The target is a nuclear transport factor 2 family protein from Nocardia.

Target sequence: MTIAHPDSTAAELEVRDLLGRCALCADEGHAEEYRNFYSEDAVWETGDTRQAGIAELVAAAVERRRTGVSGPGSHTRHVITTLAVTIDGPKAQAVSYLQFYRNTHATPVLALIMRYSDELCRGDDGWKITHRRITPG

Starting minibinder: MRIKIRDWKQDGKEAIVILDEDKVILYYTDENGLQKKTFDELNEAYNFLIEVMDQEDYLKFTNGI

This is the structural model for those sequences.
Amino acid sequence: MTIAHPDSTAAELEVRDLLGRCALCADEGHAEEYRNFYSEDAVWETGDTRQAGIAELVAAAVERRRTGVSGPGSHTRHVITTLAVTIDGPKAQAVSYLQFYRNTHATPVLALIMRYSDELCRGDDGWKITHRRITPG
Amino acid sequence: MRIKIRDWKQDGKEAIVILDEDKVILYYTDENGLQKKTFDELNEAYNFLIEVMDQEDYLKFTNGI
């Protein structure tokens, strides 16, 4: 039985928390933990690059860790700043600006400001990102 | 020993990162063509690329961070 969400404020908080934990995972988590934040059929778009399905998203995260461009030990941080969330029942949209810093073990360097446009869906195991589009901010 | 850890090529531009013993070799494209620069540490090469690549190219180079 589907029951309308009784408090969209609670859903908004859950989505905001998910996005924060996702950014923490990008900095500190294992690549396989991406499965906690992205749906099985999630799509991730960055410029001309498209990753479709959780296996591809995890593989790309593994590669970023191997090369040291981001992830644990890379001295980088994903810092969420501007964030707006819209709830529509079991679906949500979020727009954010994210600051990506390098060299955080010394004098931090702001490398990128990115604009994230996210679609999310709530299933039995909570909210998951189903589509993430990343553009320069 | 020489290990190529990143080989990025798009739209006639290149950014190639190589670990060579205790040095990092970066080949990169600028307005004058293919350039070469060496660094003591990998992080220095990635920091330098911020200065020479535009944000769109850097985002593609990082594979979507």

Every structure and outcome here comes from computational prediction, and no binding was measured.

## Trial 1: N43M+E56D

The parent, meaning the best design so far, is initially the starting minibinder. Its Asn43, in the first helix, hydrogen-bonds to target Arg102 and Asn103, while its Glu56, in the second, rests against target Pro136. What does N43M+E56D do?

Prediction: Computed binding goes down, so the parent stays. Met43 lies against target Ser74 but cannot replace the amide's hydrogen bonds, and the shorter Asp56 only grazes Pro136. Either loss could be responsible.

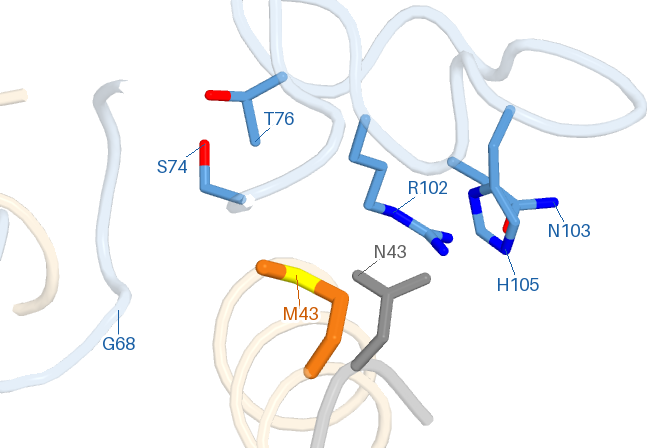
N43M near target Ser74, Arg102 and Asn103, with the old side chain gray, the new one orange and target residues blue. Each close-up shows one of several predicted models, with close polar atoms joined by dashes; some don't hold up in repeat predictions, and the text doesn't count them.

## Trial 2: E41K+N43T

Binder Glu41 is a loop residue with no lasting target contact. What if its charge is reversed while Asn43, the partner of target Arg102 and Asn103, becomes threonine?

Prediction: The pair sends computed binding down and is dropped. Lys41 stays clear of the target, and Thr43 bonds to Arg102 alone. A hydroxyl may be an incomplete substitute for the amide, although binder Leu59 also loses several contacts.

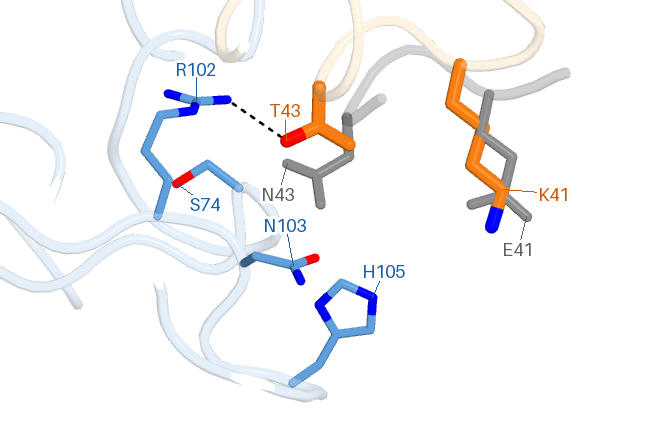
N43T and E41K, with target Ser74, Arg102, Asn103 and His105.

## Trial 3: L34F+N43S

Binder Leu34, on the fourth strand, has no regular partner on the target. How does enlarging it combine with serine in place of the hydrogen-bonding Asn43?

Prediction: Down goes computed binding, and neither swap is kept. Phe34 finds no partner either, while Ser43 merely brushes target Arg102, Asn103 and His105. Serine is probably too short to hold the original bonds.

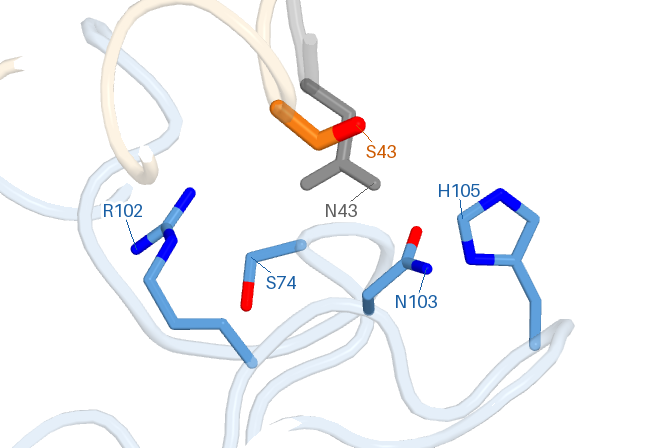
N43S beside target Arg102, Asn103 and His105.

## Trial 4: I25E+N43S

Binder Ile25 sits on the third strand, without steady target contact. What happens when it becomes acidic and Asn43 again becomes serine?

Prediction: Computed binding goes down, leaving the parent in place. Glu25 does not engage the target, and Ser43 hardly reaches target Arg102. The recurring loss of hydrogen bonds makes position 43 a suspect, though a charge at 25 might also unsettle the binder's fold.

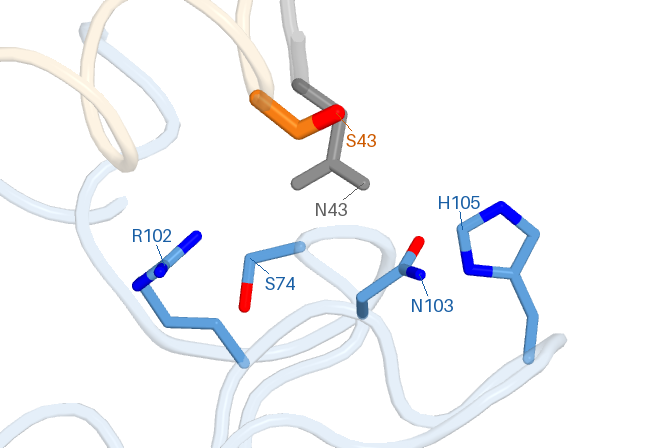
N43S with target Ser74, Arg102 and Asn103.

## Trial 5: Y46E+G64F

Binder Tyr46, in the first helix, hydrogen-bonds to the backbone of target Thr67 and lies against Thr67, Gly68, Val69 and Arg102. Binder Gly64, in the terminal loop, skims target Trp44, Thr46, Arg64 and Ile134. What follows from replacing both?

Prediction: With these swaps computed binding goes down, and both are set aside. Phe64 spreads over a broad target patch including Trp44, Thr46, Gln51 and Ile134, but Glu46 retains only the Arg102 contact. The new surface may not make up for the lost tyrosine.

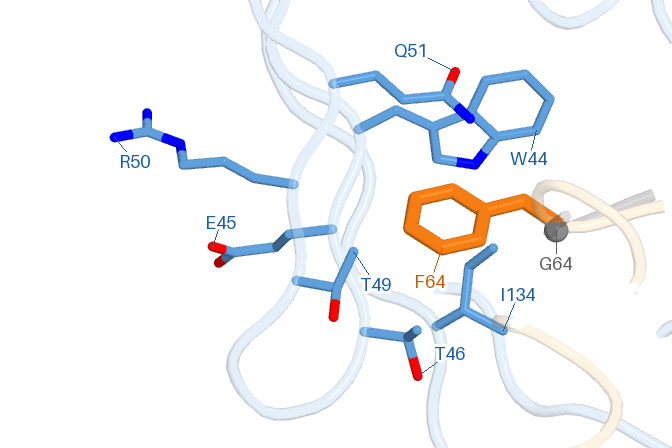
G64F among target Trp44, Thr46, Gln51 and Ile134.

## Trial 6: I50K+L59Y

Binder Ile50, in the first helix, touches target Arg102 and Ala111. Binder Leu59, in the second, nestles among target Thr46, Leu112, Met114 and Ile134. How do lysine and tyrosine fare here?

Prediction: Computed binding goes down sharply, and the parent stands. The variant cannot be placed reliably, so its contacts are unknown. Lysine could be repelled by Arg102, or tyrosine's hydroxyl could be stranded in a largely nonpolar patch.

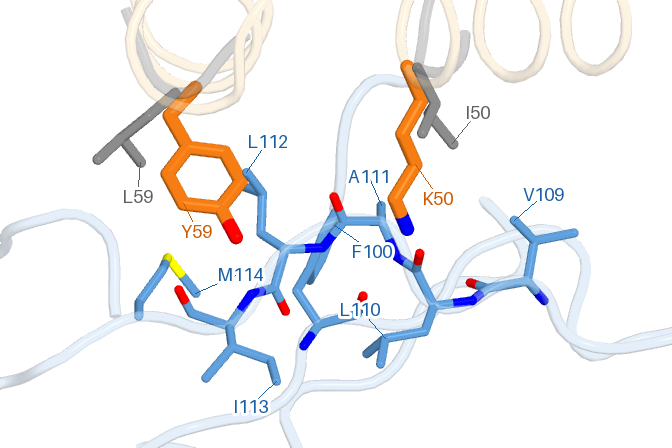
L59Y and I50K laid onto the parent's pose, near target Ala111, Leu112 and Met114.

## Trial 7: N43S+Q55M

Binder Gln55, in the second helix, leans on target Leu112. What comes of methionine there, together with serine at the hydrogen-bonding position 43?

Prediction: The result is computed binding going down, so nothing is carried forward. Met55 reaches target Leu112, Met114, Thr135 and Pro136, but Ser43 has no steady contact, and binder Leu59 slips off Leu112 and Ile134. These losses could mask any benefit from methionine.

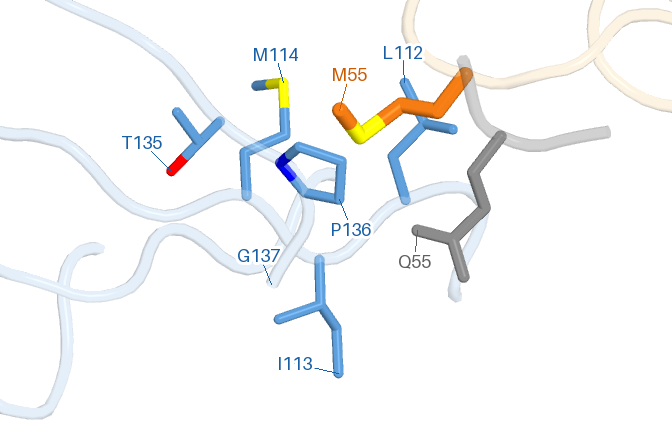
Q55M alongside target Leu112, Met114, Thr135 and Pro136.

## Trial 8: N43S+Y58F

Binder Tyr58, in the second helix, also rests on target Leu112. What is the effect of removing its hydroxyl while shortening Asn43 to serine?

Prediction: Computed binding goes down, and the parent is unchanged. Phe58 keeps the Leu112 contact, whereas Ser43 only grazes target Arg102. Every replacement of Asn43 so far also loosens binder Leu59 from target Leu112 and Ile134, hinting that the whole binder shifts. None is tested alone, however.

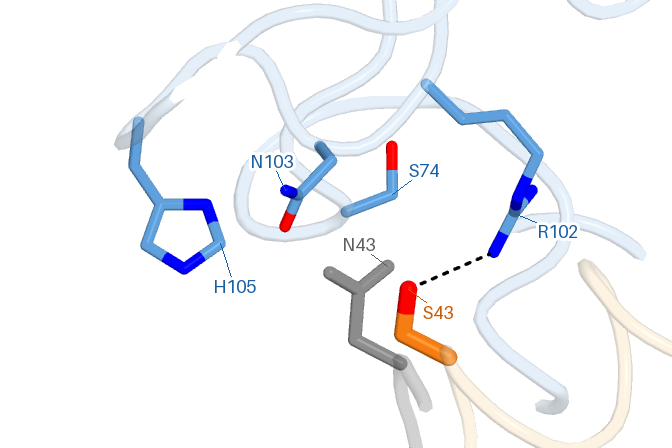
N43S next to target Arg102 and Asn103.

## Trial 9: L59F+N63G

Binder Leu59 contacts target Thr46, Leu112, Met114 and Ile134, and binder Asn63, in the terminal loop, makes a backbone hydrogen bond to target Arg64. What do phenylalanine and glycine bring?

Prediction: Computed binding goes up, and L59F+N63G becomes the parent. Phe59 keeps leucine's partners and adds target Trp44, plausibly filling the patch better, without tyrosine's polar tip. Gly63 preserves the backbone bond and may let the loop bend more easily. Binder Ile5 also gains contact with target Thr67, and binder Ile65 a backbone bond to target Ser70, though that bond appears in weaker variants too. The two swaps cannot be credited separately here.

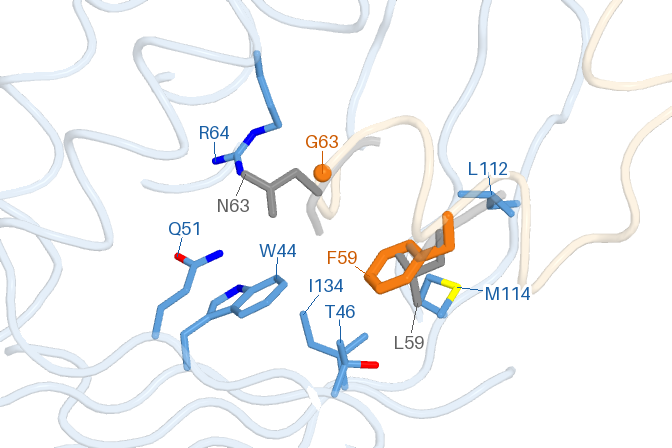
L59F and N63G with target Trp44, Thr46, Arg64, Leu112, Met114 and Ile134.

## Trial 10: Q55E+F61W

In the binder's second helix, Gln55 touches target Leu112 and Phe61 just brushes target Val69. How does the design respond to an acid at 55 and a larger ring at 61?

Prediction: Computed binding goes a long way down, and both swaps are discarded. No trustworthy binding arrangement emerges. A charge beside nonpolar Leu112 may be costly, or tryptophan may crowd the binder's own structure, but there are no contacts to decide between them.

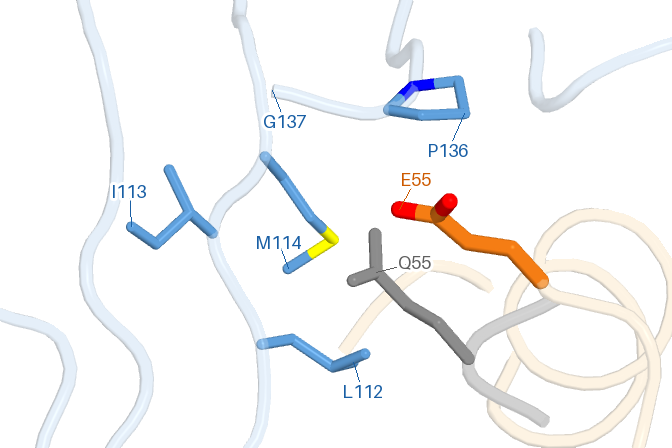
Q55E near target Leu112, Met114 and Pro136.

## Trial 11: L42Y+G63N

Binder Leu42, in the first helix, is only lightly in touch with target Thr67, and binder Gly63 bonds through its backbone to target Arg64. What if 42 becomes tyrosine and 63 returns to asparagine?

Prediction: Computed binding goes down steeply, so the parent holds. Tyr42 settles against target Thr67 and Gly68, and Asn63 keeps the backbone bond. However, binder Phe59 loses target Trp44, and binder Ile65 loses target Ser70 and Leu112. Glycine may help seat this end of the binder, or the bulky tyrosine may displace it.

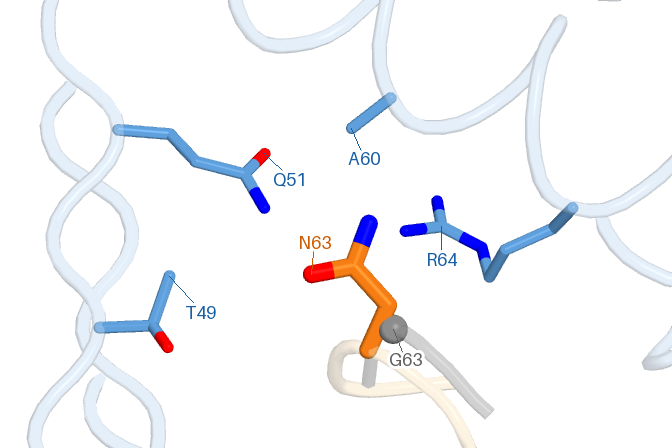
G63N beside target Gln51 and Arg64.

## Trial 12: Y46R+F59L

Binder Tyr46 covers target Thr67 through Val69 and Arg102, while binder Phe59 sits in the patch around target Trp44 and Met114. What happens when both rings are replaced?

Prediction: There is a large step down in computed binding, and neither swap survives. Arg46 bonds to the backbones of target Gly68 and Ser74 and touches Val69, but gives up Thr67. Leu59 reaches only target Thr46 and Met114, and binder Asn43 loses its hydrogen bonds. The new polar contacts apparently cannot replace the fit of the rings.

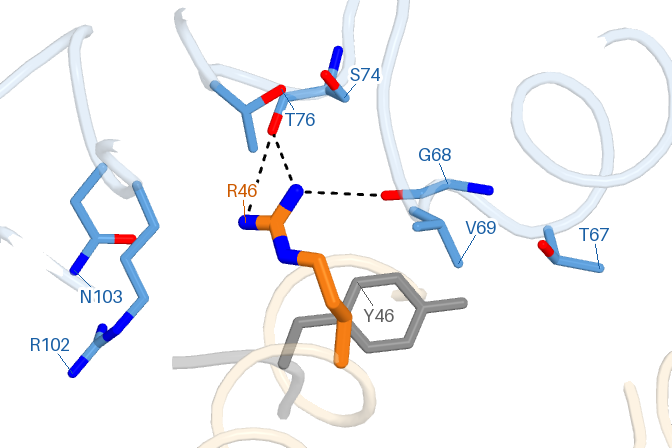
Y46R with target Thr67, Gly68, Val69 and Ser74.

## Trial 13: K4Y+R6E

On the binder's first strand, Lys4 has no persistent target contact and Arg6 grazes target Thr67. What does replacing these two positive residues do?

Prediction: Computed binding goes down heavily, and the parent is retained. Neither new side chain holds the target, so their own contacts explain little. Binder Ile5, between them, loses its backbone bond to target Arg66, while binder Tyr46 and Asn43 lose bonds to target Thr67 and Asn103, respectively. The strand may have shifted, disturbing the wider interface.

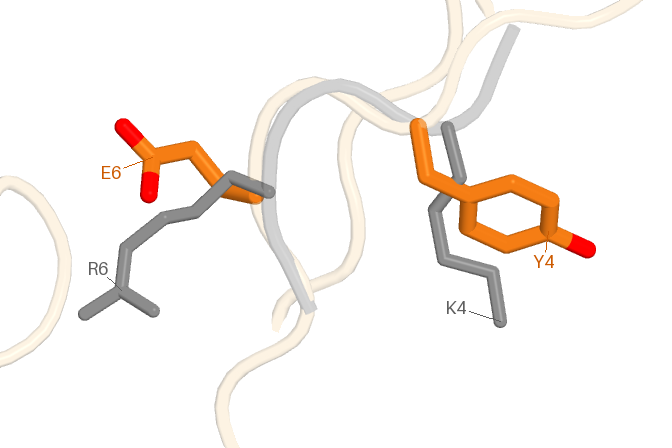
R6E and K4Y, with the parent laid onto the new pose and no target residue close enough to draw.

## Trial 14: Y46E+T62D

Binder Tyr46 and Thr62, on different helices, both touch target Val69, and Tyr46 also bonds to the backbone of target Thr67. How do two acids behave in their place?

Prediction: Far down goes computed binding, and the swaps are dropped. The variant has no dependable position on the target. Carboxylates are costly to strip of water, which probably makes them poor neighbours for valine.

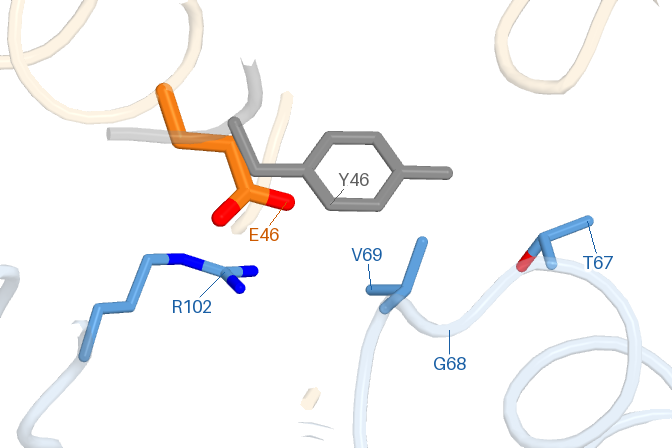
Y46E by target Thr67, Gly68, Val69 and Arg102.

## Trial 15: I50V+I65V

Binder Ile50 touches target Arg102 and Ala111. Ile65, the binder's last residue, makes backbone bonds to target Ser70 and His78 and rests against Phe100 and Leu112. What comes of trimming each by one carbon?

Prediction: Computed binding goes up, making this variant the parent. Val50 keeps Ala111, and Val65 keeps Phe100 and both bonds. Their contacts with Arg102 and Leu112 disappear, as does binder Tyr58's with Leu112. Smaller nonpolar groups may fit with less strain, but the contacts show neither why the design improves nor which swap matters.

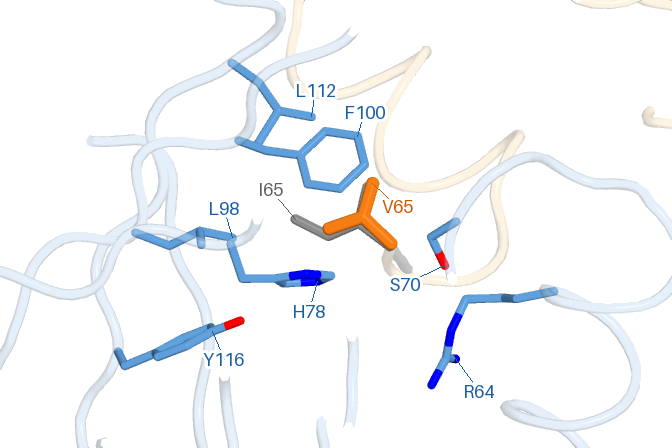
I65V among target Ser70, His78, Phe100 and Leu112.

## Trial 16: Y46D+V50A

Binder Tyr46 lies along target Thr67 through Val69, bonding to the Thr67 backbone, and binder Val50 meets target Ala111. What results from aspartate at 46 and alanine at 50?

Prediction: Computed binding goes down by a wide margin, and the parent stays. Asp46 forms a salt bridge with target Arg102 but abandons all of tyrosine's contacts, while Ala50 still touches Ala111. The salt bridge seems a poor trade for the ring, though alanine may also be too small.

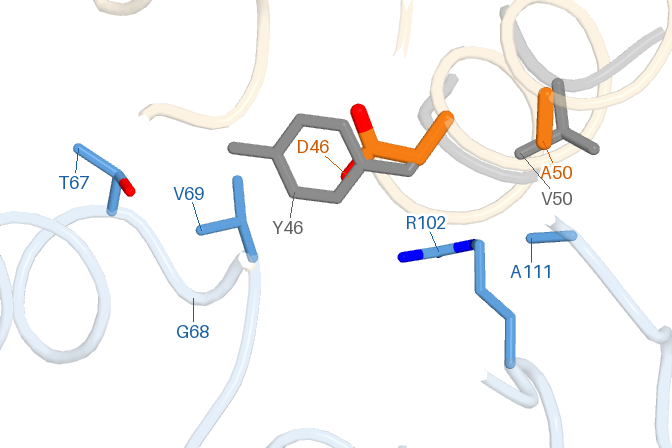
Y46D and V50A with target Thr67, Val69, Arg102 and Ala111.

## What the target wants

The best design comes from trial 15. It carries I50V+L59F+N63G+I65V, and its computed binding is far above the start's, with a confidently predicted interface.

Final minibinder: MRIKIRDWKQDGKEAIVILDEDKVILYYTDENGLQKKTFDELNEAYNFLVEVMDQEDYFKFTGGV

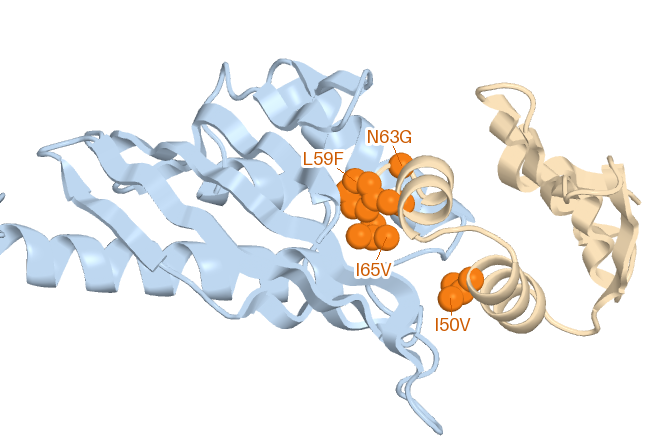
The whole final complex, with the target pale blue, the binder pale orange and the side chains that differ from the start as orange spheres.

The predictions favor two aromatic anchors on the binder: Tyr46 along target Thr67 through Val69, and Phe59 against target Trp44, Thr46, Leu112, Met114 and Ile134. They favor small, branched, nonpolar side chains at binder positions 50 and 65, facing target Ala111 and Phe100, and glycine at 63.

Backbone hydrogen bonds secure both ends of the binder, from Ile5 to target Arg66, Gly63 to target Arg64, and Val65 to target Ser70 and His78. Uncharged polar residues contribute between them: binder Asn47 bonds to target Arg102, binder Gln55 to the backbone of target Ile113, and binder Thr62 touches target Val69. Asparagine also looks preferable at binder position 43, although its bonds are not a steady feature of the final model.

Because all swaps come in pairs, the cautions are inferences. The predictions disfavor charges at binder positions 46, 50, 55 and 62, tyrosine at 59, and changes flanking Ile5. They also suggest that a new salt bridge or a broader contact is worth little if it costs an existing anchor.